User: A phenylalanine sits on a target loop just after two arginines and a histidine. How does an antibody Fv engage that surface of this DUF1883 domain-containing protein from Actinomycetes?

Target: MQYNYTDLGQQRRGAVVRVDLTGNAANVRLLDRNDYRSFQANQRHRFVGGHYRQSPIHLQVPHDDHWYLVIDYGGCAGRGTACVHVVPAAS

Starting Fv: VH: DVQLVESGGGLVQPGGSRKLSCAASGFTFSDYYMHWVRQAPEMGLEWVAYIFSGGSVTYYGDTVKGRFTISRDNPKNTLFLQMTSLRSEDTAMYYCARLDYGWNYWDYYLGYWGQGTSVTVSS VL: NIMLTQSPSSLAVSAGERVTMSCKSTQSLGPSDNQKNVLAWYQQKPGQSPKLLIYWESNRYSGVPDRFTGSGSGTDFTLTINSVQPEDLAVYYCHQYFDGHTFGGGTKLEIK

Co-folded model of the target and the binder:
């Protein structure tokens, strides 16, 4: 399976991940370290996200961890660009 | 305990406006997404809108987009739904709901619901 | 848009019986076949607001009795109540959040 990913580093609960897509609709998954490892191993994993036809896409970090953002286009090679930005949790 | 109490419903004429409120208690309101879901008489559930914990990101169902505005006042633990250009098909019980940050952090699902406030759009 | 079709629209059973109800989706509710689907089940008792029973296709919500079981295969999902109790009289709704938000039309359960 082909996919693009972004290593978001350590993130706090409540941080907002903004994804700006060009091109086709995409599956977007926000994964913590363990679920990203399971994703790489083609194993069942949890995720925040879904299938999106429009951007910007916003996903909120549910707990403190090291996070990754994964984008795929239904098993095809990526068809467009993705800009990923993290807005920290409100202080 | 988590409590969500809706208010501001009632009878309104077509084309009119109404602002619903949801008072939240028993949890840190500013940490949670909040949702509005409605149920027309004798009908199923329809998702209306949700708002991120910080208030800056909002999403709407296609049937209300452009007419309804979801907002929140985090210091006052209050969620709002400003409705304009009301139609007879907007007649429903309106529920506010909170995503649950349970064991799985996959909190797409509405774990807590208020009792609802009724809006009737009738001439 | 993803549509959810629930069947049957209503049914009546005796207490202690096993009940199965269906929710069918017009398209996939997950990014791959090896994932649980982004589907929930809600119970709405007469005169009450909905309550969450099942999330992530098969995960039981906190405080939900173990007689409630969610499962699925492909685009077909089921809620099973192994031994129906009188307090289970309600309308049951499925809900997807993979691609927007959609609820099914509901299945009304009556106890004879």
């Amino acid at each position: 399976m082909q996919y693009n990913y972004t290593d978001l580093g350590q993130q706090r609960r409540g941080a907002v991940v903004r994804v700006d897509l060009t091109g086709n609709a995409a599956n977007v998954r926000l994964l913590d370290r363990n679920d990203y490892r399971s994703f790489q191993a083609n194993q069942r994993h949890r995720f925040v996200g879904g299938h999106y036809r429009q951007s910007p896409i916003h996903l909120q970090v549910p707990h403190d961890d090291h996070w990754y953002l994964v984008i795929d286009y239904g098993g095809c090679a990526g068809r467009g660009t993705a800009c990923v930005h993290v807005v920290p949790a409100a202080s | 305990d988590v409590q969500l109490v809706e208010s501001g419903g009632g009878l309104v004429q077509p084309g009119g406006s109404r602002k619903l409120s949801c008072a939240a208690s028993g949890f840190t309101f500013s940490d949670y997404y909040m949702h509005w879901v409605r149920q027309a008489p004798e009908m199923g559930l329809e998702w209306v809108a949700y708002i991120f914990s910080g208030g800056s990101v909002t999403y709407y169902g296609d049937t209300v987009k452009g007419r309804f505005t979801i907002s929140r006042d985090n210091p006052k633990n209050t969620l709002f739904l400003q409705m304009t250009s009301l139609r007879s098909e907007d007649t429903a019980m309106y529920y506010c709901a909170r995503l649950d940050y349970g064991w799985n952090y996959w909190d797409y699902y509405l774990g807590y619901w208020g009792q609802g406030t009724s809006v009737t759009v009738s001439s | 848009n993803i549509m959810l079709t629930q069947s049957p629209s209503s049914l009546a059973v005796s207490a202690g019986e096993r009940v199965t109800m269906s929710c069918k989706s017009t398209q996939s509710l997950g990014p791959s076949d090896n994932q649980k689907n982004v589907l929930a089940w809600y119970q709405q008792k007469p005169g009450q607001s909905p309550k969450l029973l099942i999330y992530w296709e098969s995960n039981r919500y906190s405080g939900v009795p173990d007689r409630f079981t969610g499962s699925g295969s492909g685009t077909d999902f089921t809620l099973t109540i192994n031994s129906v109790q009188p307090e289970d009289l309600a309308v049951y709704y499925c809900h997807q959040y993979f691609d927007g938000h959609t609820f099914g039309g509901g299945t009304k359960l009556e106890i004879k």

Advisor: All structures and binding changes here are computed, with outcomes taken from a structure prediction model's interface score rather than measurement. H: and L: mark the heavy and light chains, target residues have no prefix, and numbering is sequential along each chain.

That phenylalanine, Phe47, lies against H:Trp106, L:Pro31, L:Trp56 and L:Phe98. CDR-H2 covers the strand bearing His58 and Gln60.

User: What happens with threonine in place of H:Asp31 and lysine in place of H:Tyr59?

Advisor: The variant scores below the starting design. H:Asp31 in CDR-H1 only grazes Arg13, while H:Tyr59 in CDR-H2 hydrogen-bonds to His58, including its backbone. The variant cannot be placed reliably, so neither mutation can be singled out.

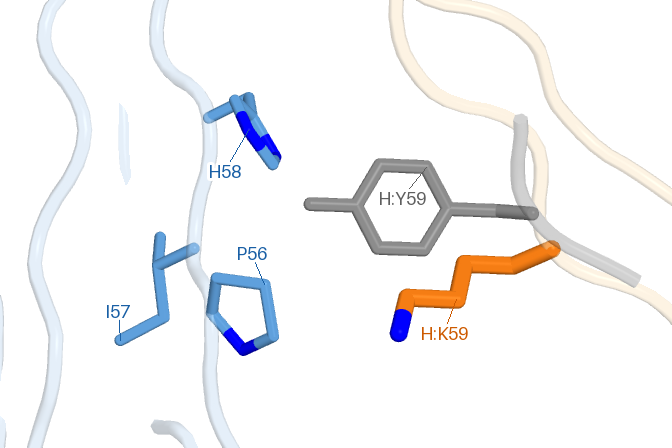
Lysine in place of H:Tyr59 near Pro56, Ile57 and His58, with the old side chain gray, the new orange and the target blue. Only one of the repeated predictions is pictured each time, with dashes for its possible hydrogen bonds; the discussion ignores those that don't recur across predictions.

User: And threonine in place of H:Tyr59, with tyrosine in place of L:Asp99?

Advisor: The pair is predicted to be tolerated, scoring about level, and the starting design remains the incumbent. Threonine loses the His58 bonds. In CDR-L3, tyrosine keeps aspartate's contact with His51 but gives up its salt bridge to Arg53. Neither polar interaction seems indispensable, though new packing of L:Phe98 against Asn27 may compensate.

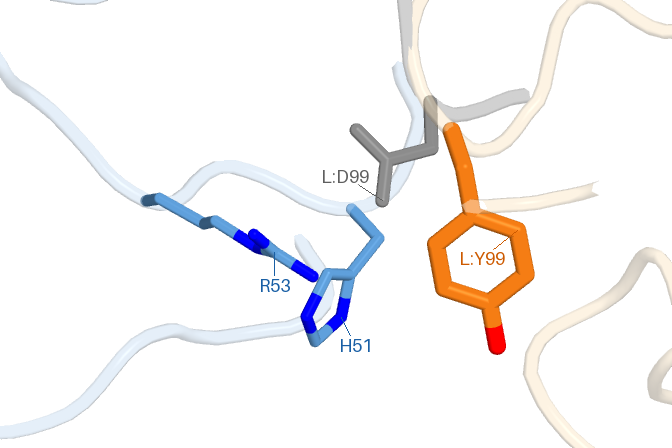
Tyrosine in place of L:Asp99, beside His51 and Arg53.

User: How about leucine in place of H:Phe52, proline in place of H:Val57 and asparagine in place of L:Tyr97?

Advisor: This variant is inferior by the score. In CDR-H2, H:Phe52 lies across Val16, His58, Leu59 and Gln60, and H:Val57 meets His58; L:Tyr97 merely brushes Gly49. No dependable complex emerges, but disturbed packing around His58 is a plausible cause.

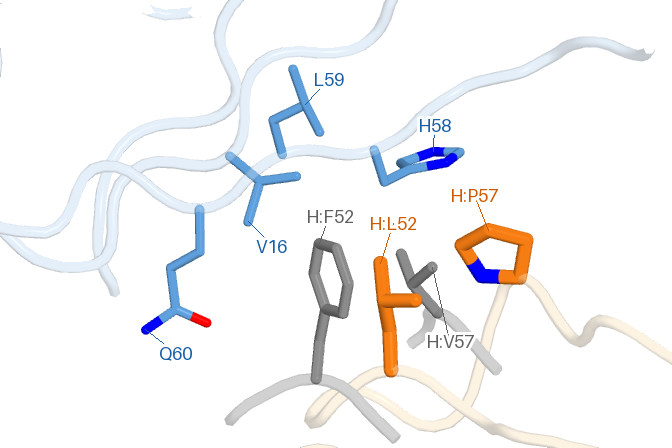
Leucine in place of H:Phe52 and proline in place of H:Val57, near Val16, His58, Leu59 and Gln60.

User: Arginine in place of H:Phe52, alone?

Advisor: That mutation is predicted to be damaging. The ring's broad contact with the strand gives way to an uncertain binding mode. A flexible, charged side chain probably substitutes poorly for a flat, nonpolar one here.

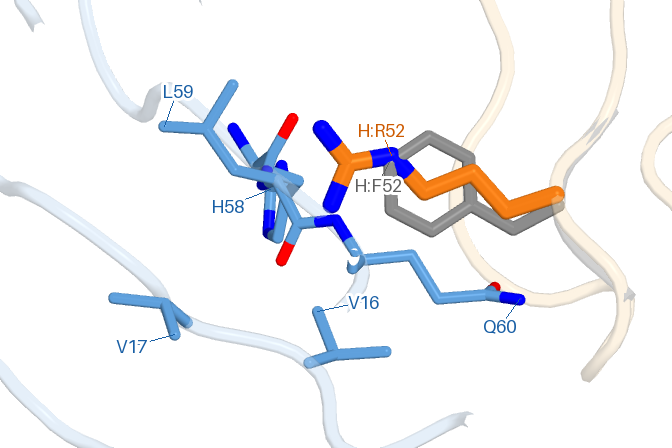
Arginine in place of H:Phe52, overlaid on the earlier pose near Val16, His58 and Gln60.

User: What about glutamate in place of L:Lys36?

Advisor: It scores above the incumbent and replaces it. The CDR-L1 lysine rests against Arg44, positive beside positive, whereas glutamate forms a salt bridge with Arg46. Matching the loop's charge apparently outweighs the loss of L:Asn34's hydrogen bonds to Asn42.

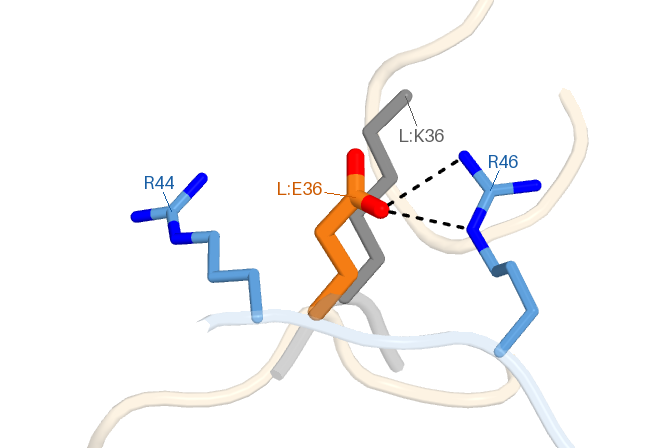
Glutamate in place of L:Lys36, with Arg44 and Arg46.

User: And arginine in place of both L:Trp56 and L:Asn59?

Advisor: The variant falls below the incumbent. In CDR-L2, the tryptophan lies against Arg46 and Phe47, and the asparagine skims Arg46. The new arginines have no trustworthy placement, but removing a ring and adding positive charge beside Arg46 could both hurt.

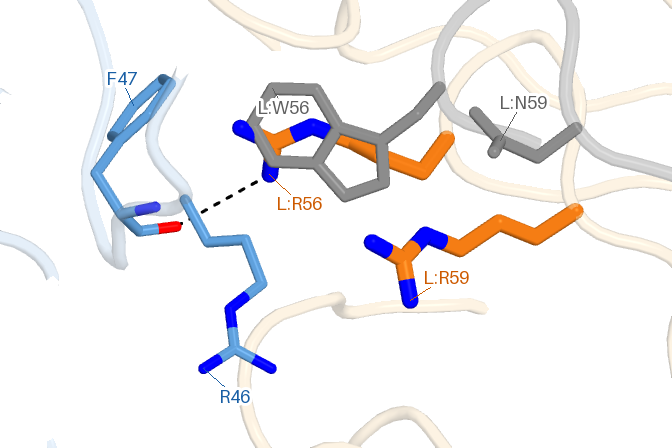
Arginine in place of L:Trp56 and L:Asn59, near Arg46 and Phe47.

User: What of isoleucine in place of H:Val57, alanine in place of H:Thr58 and methionine in place of L:Val38?

Advisor: Together they are predicted to be advantageous, and all join the incumbent. The larger isoleucine keeps His58 and also reaches Val16, which H:Phe52 releases. Methionine in CDR-L1 touches Phe47 as valine does, and neither residue at H:58 holds a target contact. The pose also shifts, bringing H:Tyr105 against Arg46 and Phe47. Fuller nonpolar packing may help, but the credit is shared.

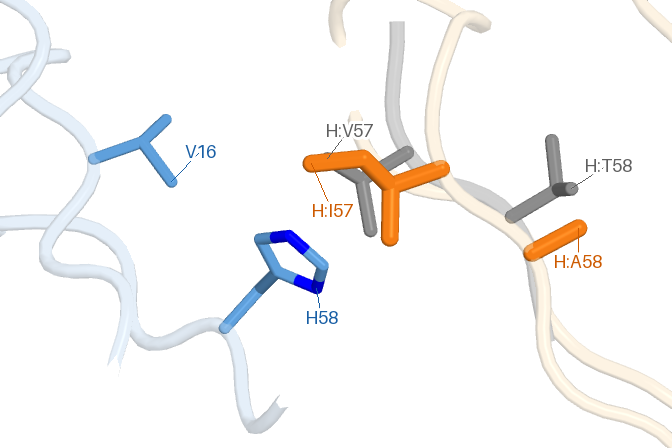
Isoleucine in place of H:Val57 and alanine in place of H:Thr58, with Val16 and His58.

User: Histidine in place of H:Tyr59, arginine in place of L:Pro31 and lysine in place of L:Phe98?

Advisor: This scores far below the incumbent. Besides the tyrosine's His58 bonds, it puts at risk L:Pro31's packing against Asn27, Arg29 and Phe47, and L:Phe98's against Gly50 and His51, including a backbone hydrogen bond with His51. The resulting pose is unreliable; two more positive charges probably suit this arginine-rich face badly.

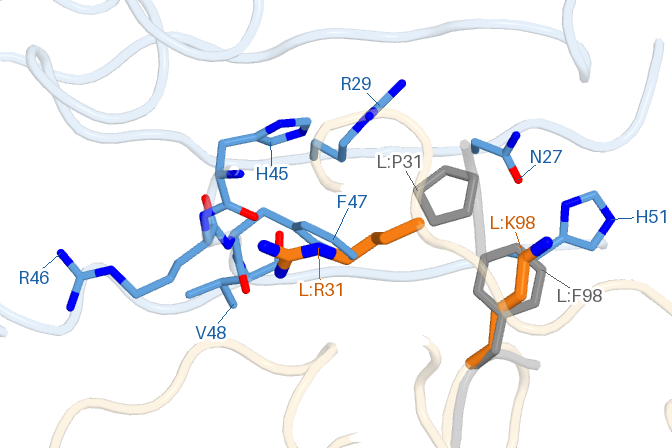
Arginine in place of L:Pro31 and lysine in place of L:Phe98, overlaid on the earlier pose near Arg29, Phe47 and His51.

User: How do isoleucine in place of H:Phe52, valine in place of H:Ile57 and aspartate in place of L:Ser32 fare?

Advisor: The combination is inferior by the score. Both heavy-chain positions keep His58, but H:52 loses Gln60 and H:57 loses Val16. H:Tyr33 and H:Tyr59 also shed hydrogen bonds. Aspartate turns serine's glancing contact with Arg29 into a salt bridge, apparently too little to offset the thinner packing.

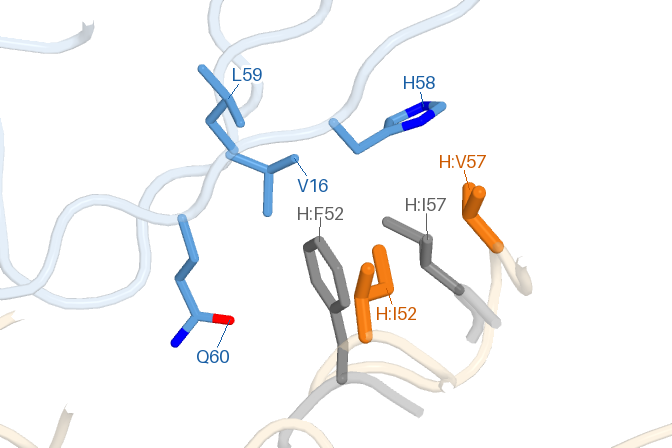
Isoleucine in place of H:Phe52 and valine in place of H:Ile57, near Val16, His58 and Gln60.

User: And asparagine in place of both H:Asp31 and H:Phe52, with arginine in place of H:Tyr105?

Advisor: These are predicted to be severely damaging. In the incumbent, H:Asp31 pairs with Arg13 and H:Phe52 covers His58 and Gln60. H:Tyr105 in CDR-H3 hydrogen-bonds to Asp32 and Asp35 while nestling among Arg46, Phe47, Val48, Pro62, His63 and Trp67. No credible arrangement replaces these contacts, perhaps because both rings go at once.

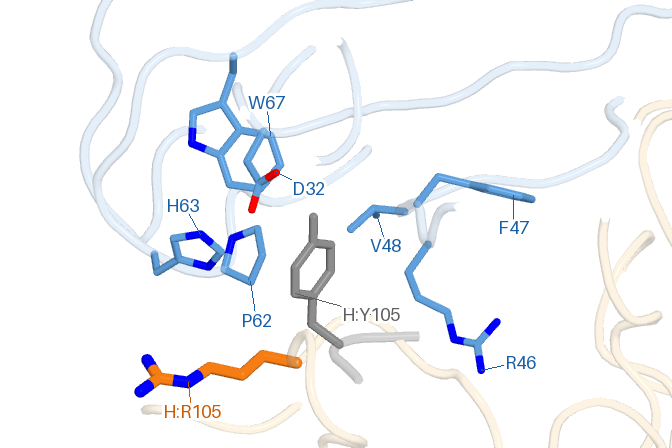
Arginine in place of H:Tyr105, among Asp32, Phe47, Pro62 and Trp67.

User: Histidine in place of H:Asp31 and threonine in place of H:Ser53?

Advisor: The variant is superior by the score and becomes the incumbent. Histidine drops the Arg13 salt bridge, and threonine only brushes Gln60, to which serine hydrogen-bonds, so the direct contacts do not explain the gain. It may come from CDR-H3 resettling: H:Tyr105 leaves Arg46 and Phe47 for Gln60 and Val61, and H:Trp106 gains Val48.

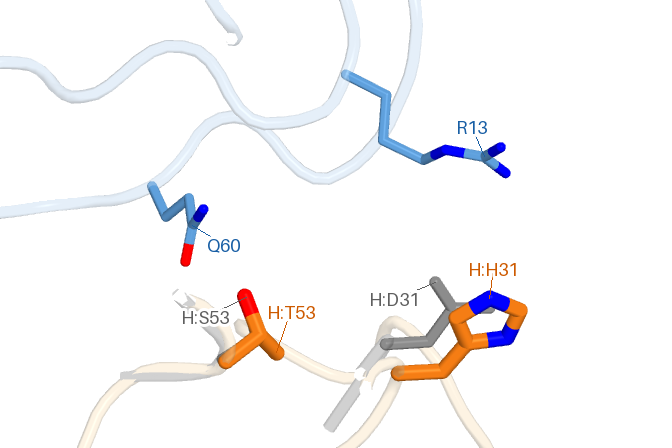
Threonine in place of H:Ser53 and histidine in place of H:Asp31, with Gln60 and Arg13.

User: What about asparagine in place of H:Phe52 and phenylalanine in place of H:Tyr59?

Advisor: The score drops far below the incumbent's. The pair removes the ring over His58 and Gln60 and the hydroxyl available to bond with His58, leaving the docking unresolved. Since threonine at H:59 is tolerated in another pairing, the lost ring is the likelier cause.

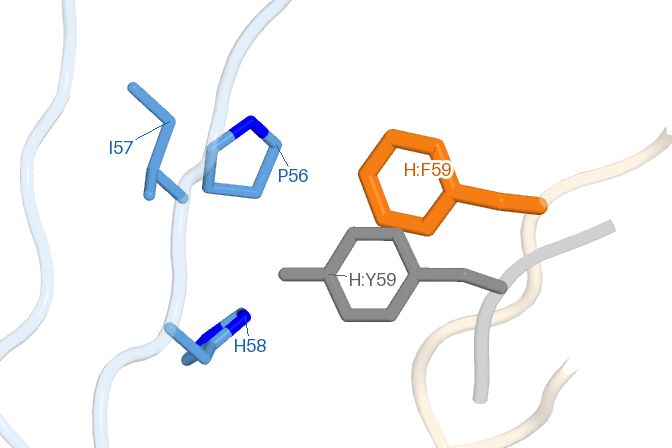
Phenylalanine in place of H:Tyr59, near Pro56, Ile57 and His58.

User: Serine in place of H:Phe52, with lysine in place of L:Glu36?

Advisor: By the score, this is greatly inferior. Serine is too small to cover His58 and Gln60 as the ring does, and lysine cannot keep glutamate's salt bridge, which in this incumbent is to Arg44. Without a reliable structure, both remain suspects.

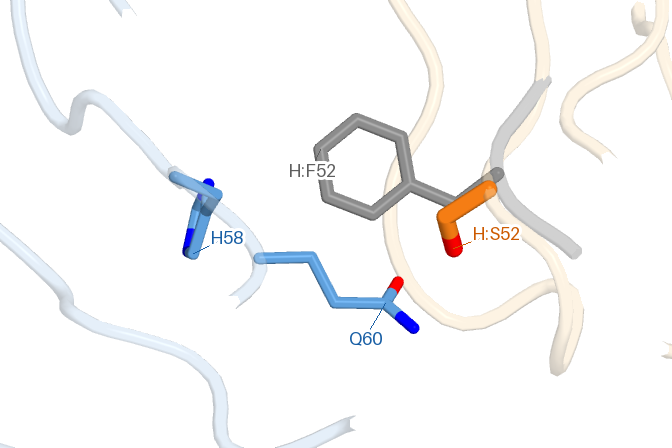
Serine in place of H:Phe52, beside His58 and Gln60.

User: And serine in place of H:Trp103, with threonine in place of H:Tyr105?

Advisor: These CDR-H3 mutations are predicted to be damaging. Serine loses tryptophan's contact with Arg13, and threonine trades tyrosine's packing on Gln60, Val61 and Pro62 for a hydrogen bond to His63. H:Trp106 also slips off Phe47. Small polar groups seem unable to replace the aromatic surface.

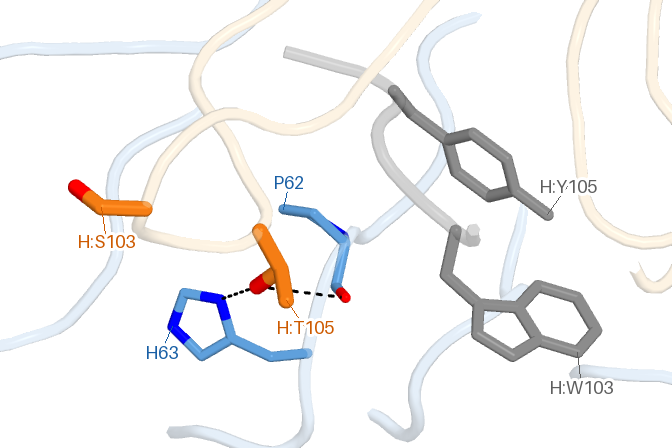
Threonine in place of H:Tyr105 and serine in place of H:Trp103, near Pro62 and His63, with the old binder overlaid on the new pose.

User: Glycine in place of H:Phe52, tyrosine in place of H:Thr53 and glutamine in place of H:Ile57?

Advisor: The variant scores far below the incumbent. It removes the nonpolar side chains covering Val16, His58 and Gln60, and adds bulk where threonine just reaches Gln60. Its placement is uncertain, but lost CDR-H2 packing is a reasonable explanation.

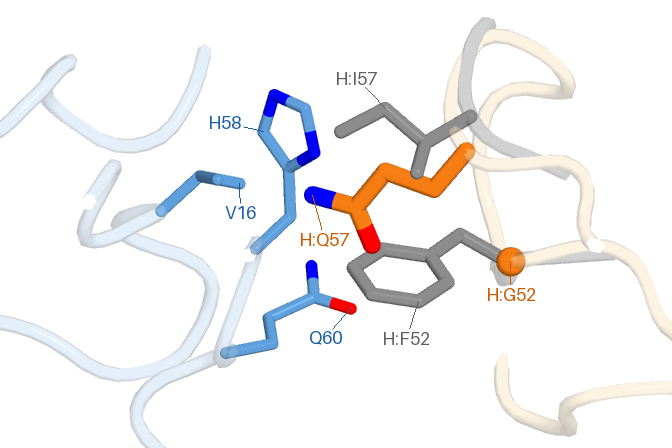
Glycine in place of H:Phe52 and glutamine in place of H:Ile57, overlaid on the earlier pose near Val16, His58 and Gln60.

User: Which design comes out best overall?

Advisor: The one carrying H:His31, H:Thr53, H:Ile57, H:Ala58, L:Glu36 and L:Met38. It scores far above the start, with a moderately confident predicted interface.

Its sequence: VH: DVQLVESGGGLVQPGGSRKLSCAASGFTFSHYYMHWVRQAPEMGLEWVAYIFTGGSIAYYGDTVKGRFTISRDNPKNTLFLQMTSLRSEDTAMYYCARLDYGWNYWDYYLGYWGQGTSVTVSS VL: NIMLTQSPSSLAVSAGERVTMSCKSTQSLGPSDNQENMLAWYQQKPGQSPKLLIYWESNRYSGVPDRFTGSGSGTDFTLTINSVQPEDLAVYYCHQYFDGHTFGGGTKLEIK

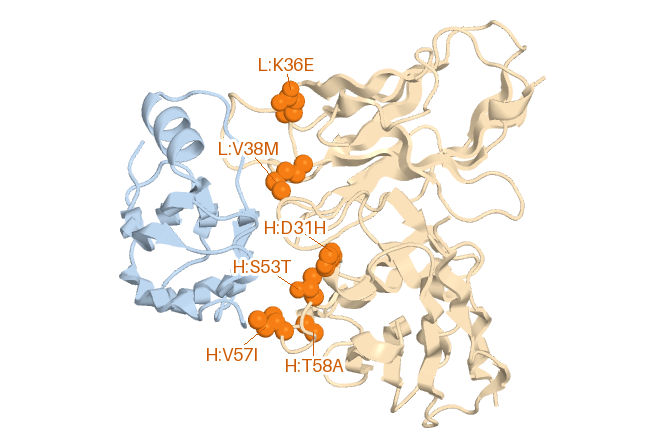
The final complex, with the target pale blue, the binder pale orange and the side chains that differ from the start as orange spheres.

User: What does this target want from a binder?

Advisor: The predictions favor nonpolar cover over Val16, His58 and Gln60, with phenylalanine at H:52 and probably isoleucine at H:57. Every variant replacing H:Phe52 scores lower, though only arginine is tested alone. They also favor an acid at L:36, facing Arg44 and Arg46.

The best design surrounds Phe47 with H:Trp106, L:Pro31, L:Met38 and L:Trp56, and lays aromatics against Arg13 (H:Trp103), Pro62 (H:Tyr105) and His51 (L:Phe98), although evidence for these positions is indirect or from combined mutations. The polar contacts of H:Tyr59 and L:Asp99 look more negotiable. The predictions argue against adding positive charge near the target's arginines, or trading broad packing for an isolated hydrogen bond or salt bridge.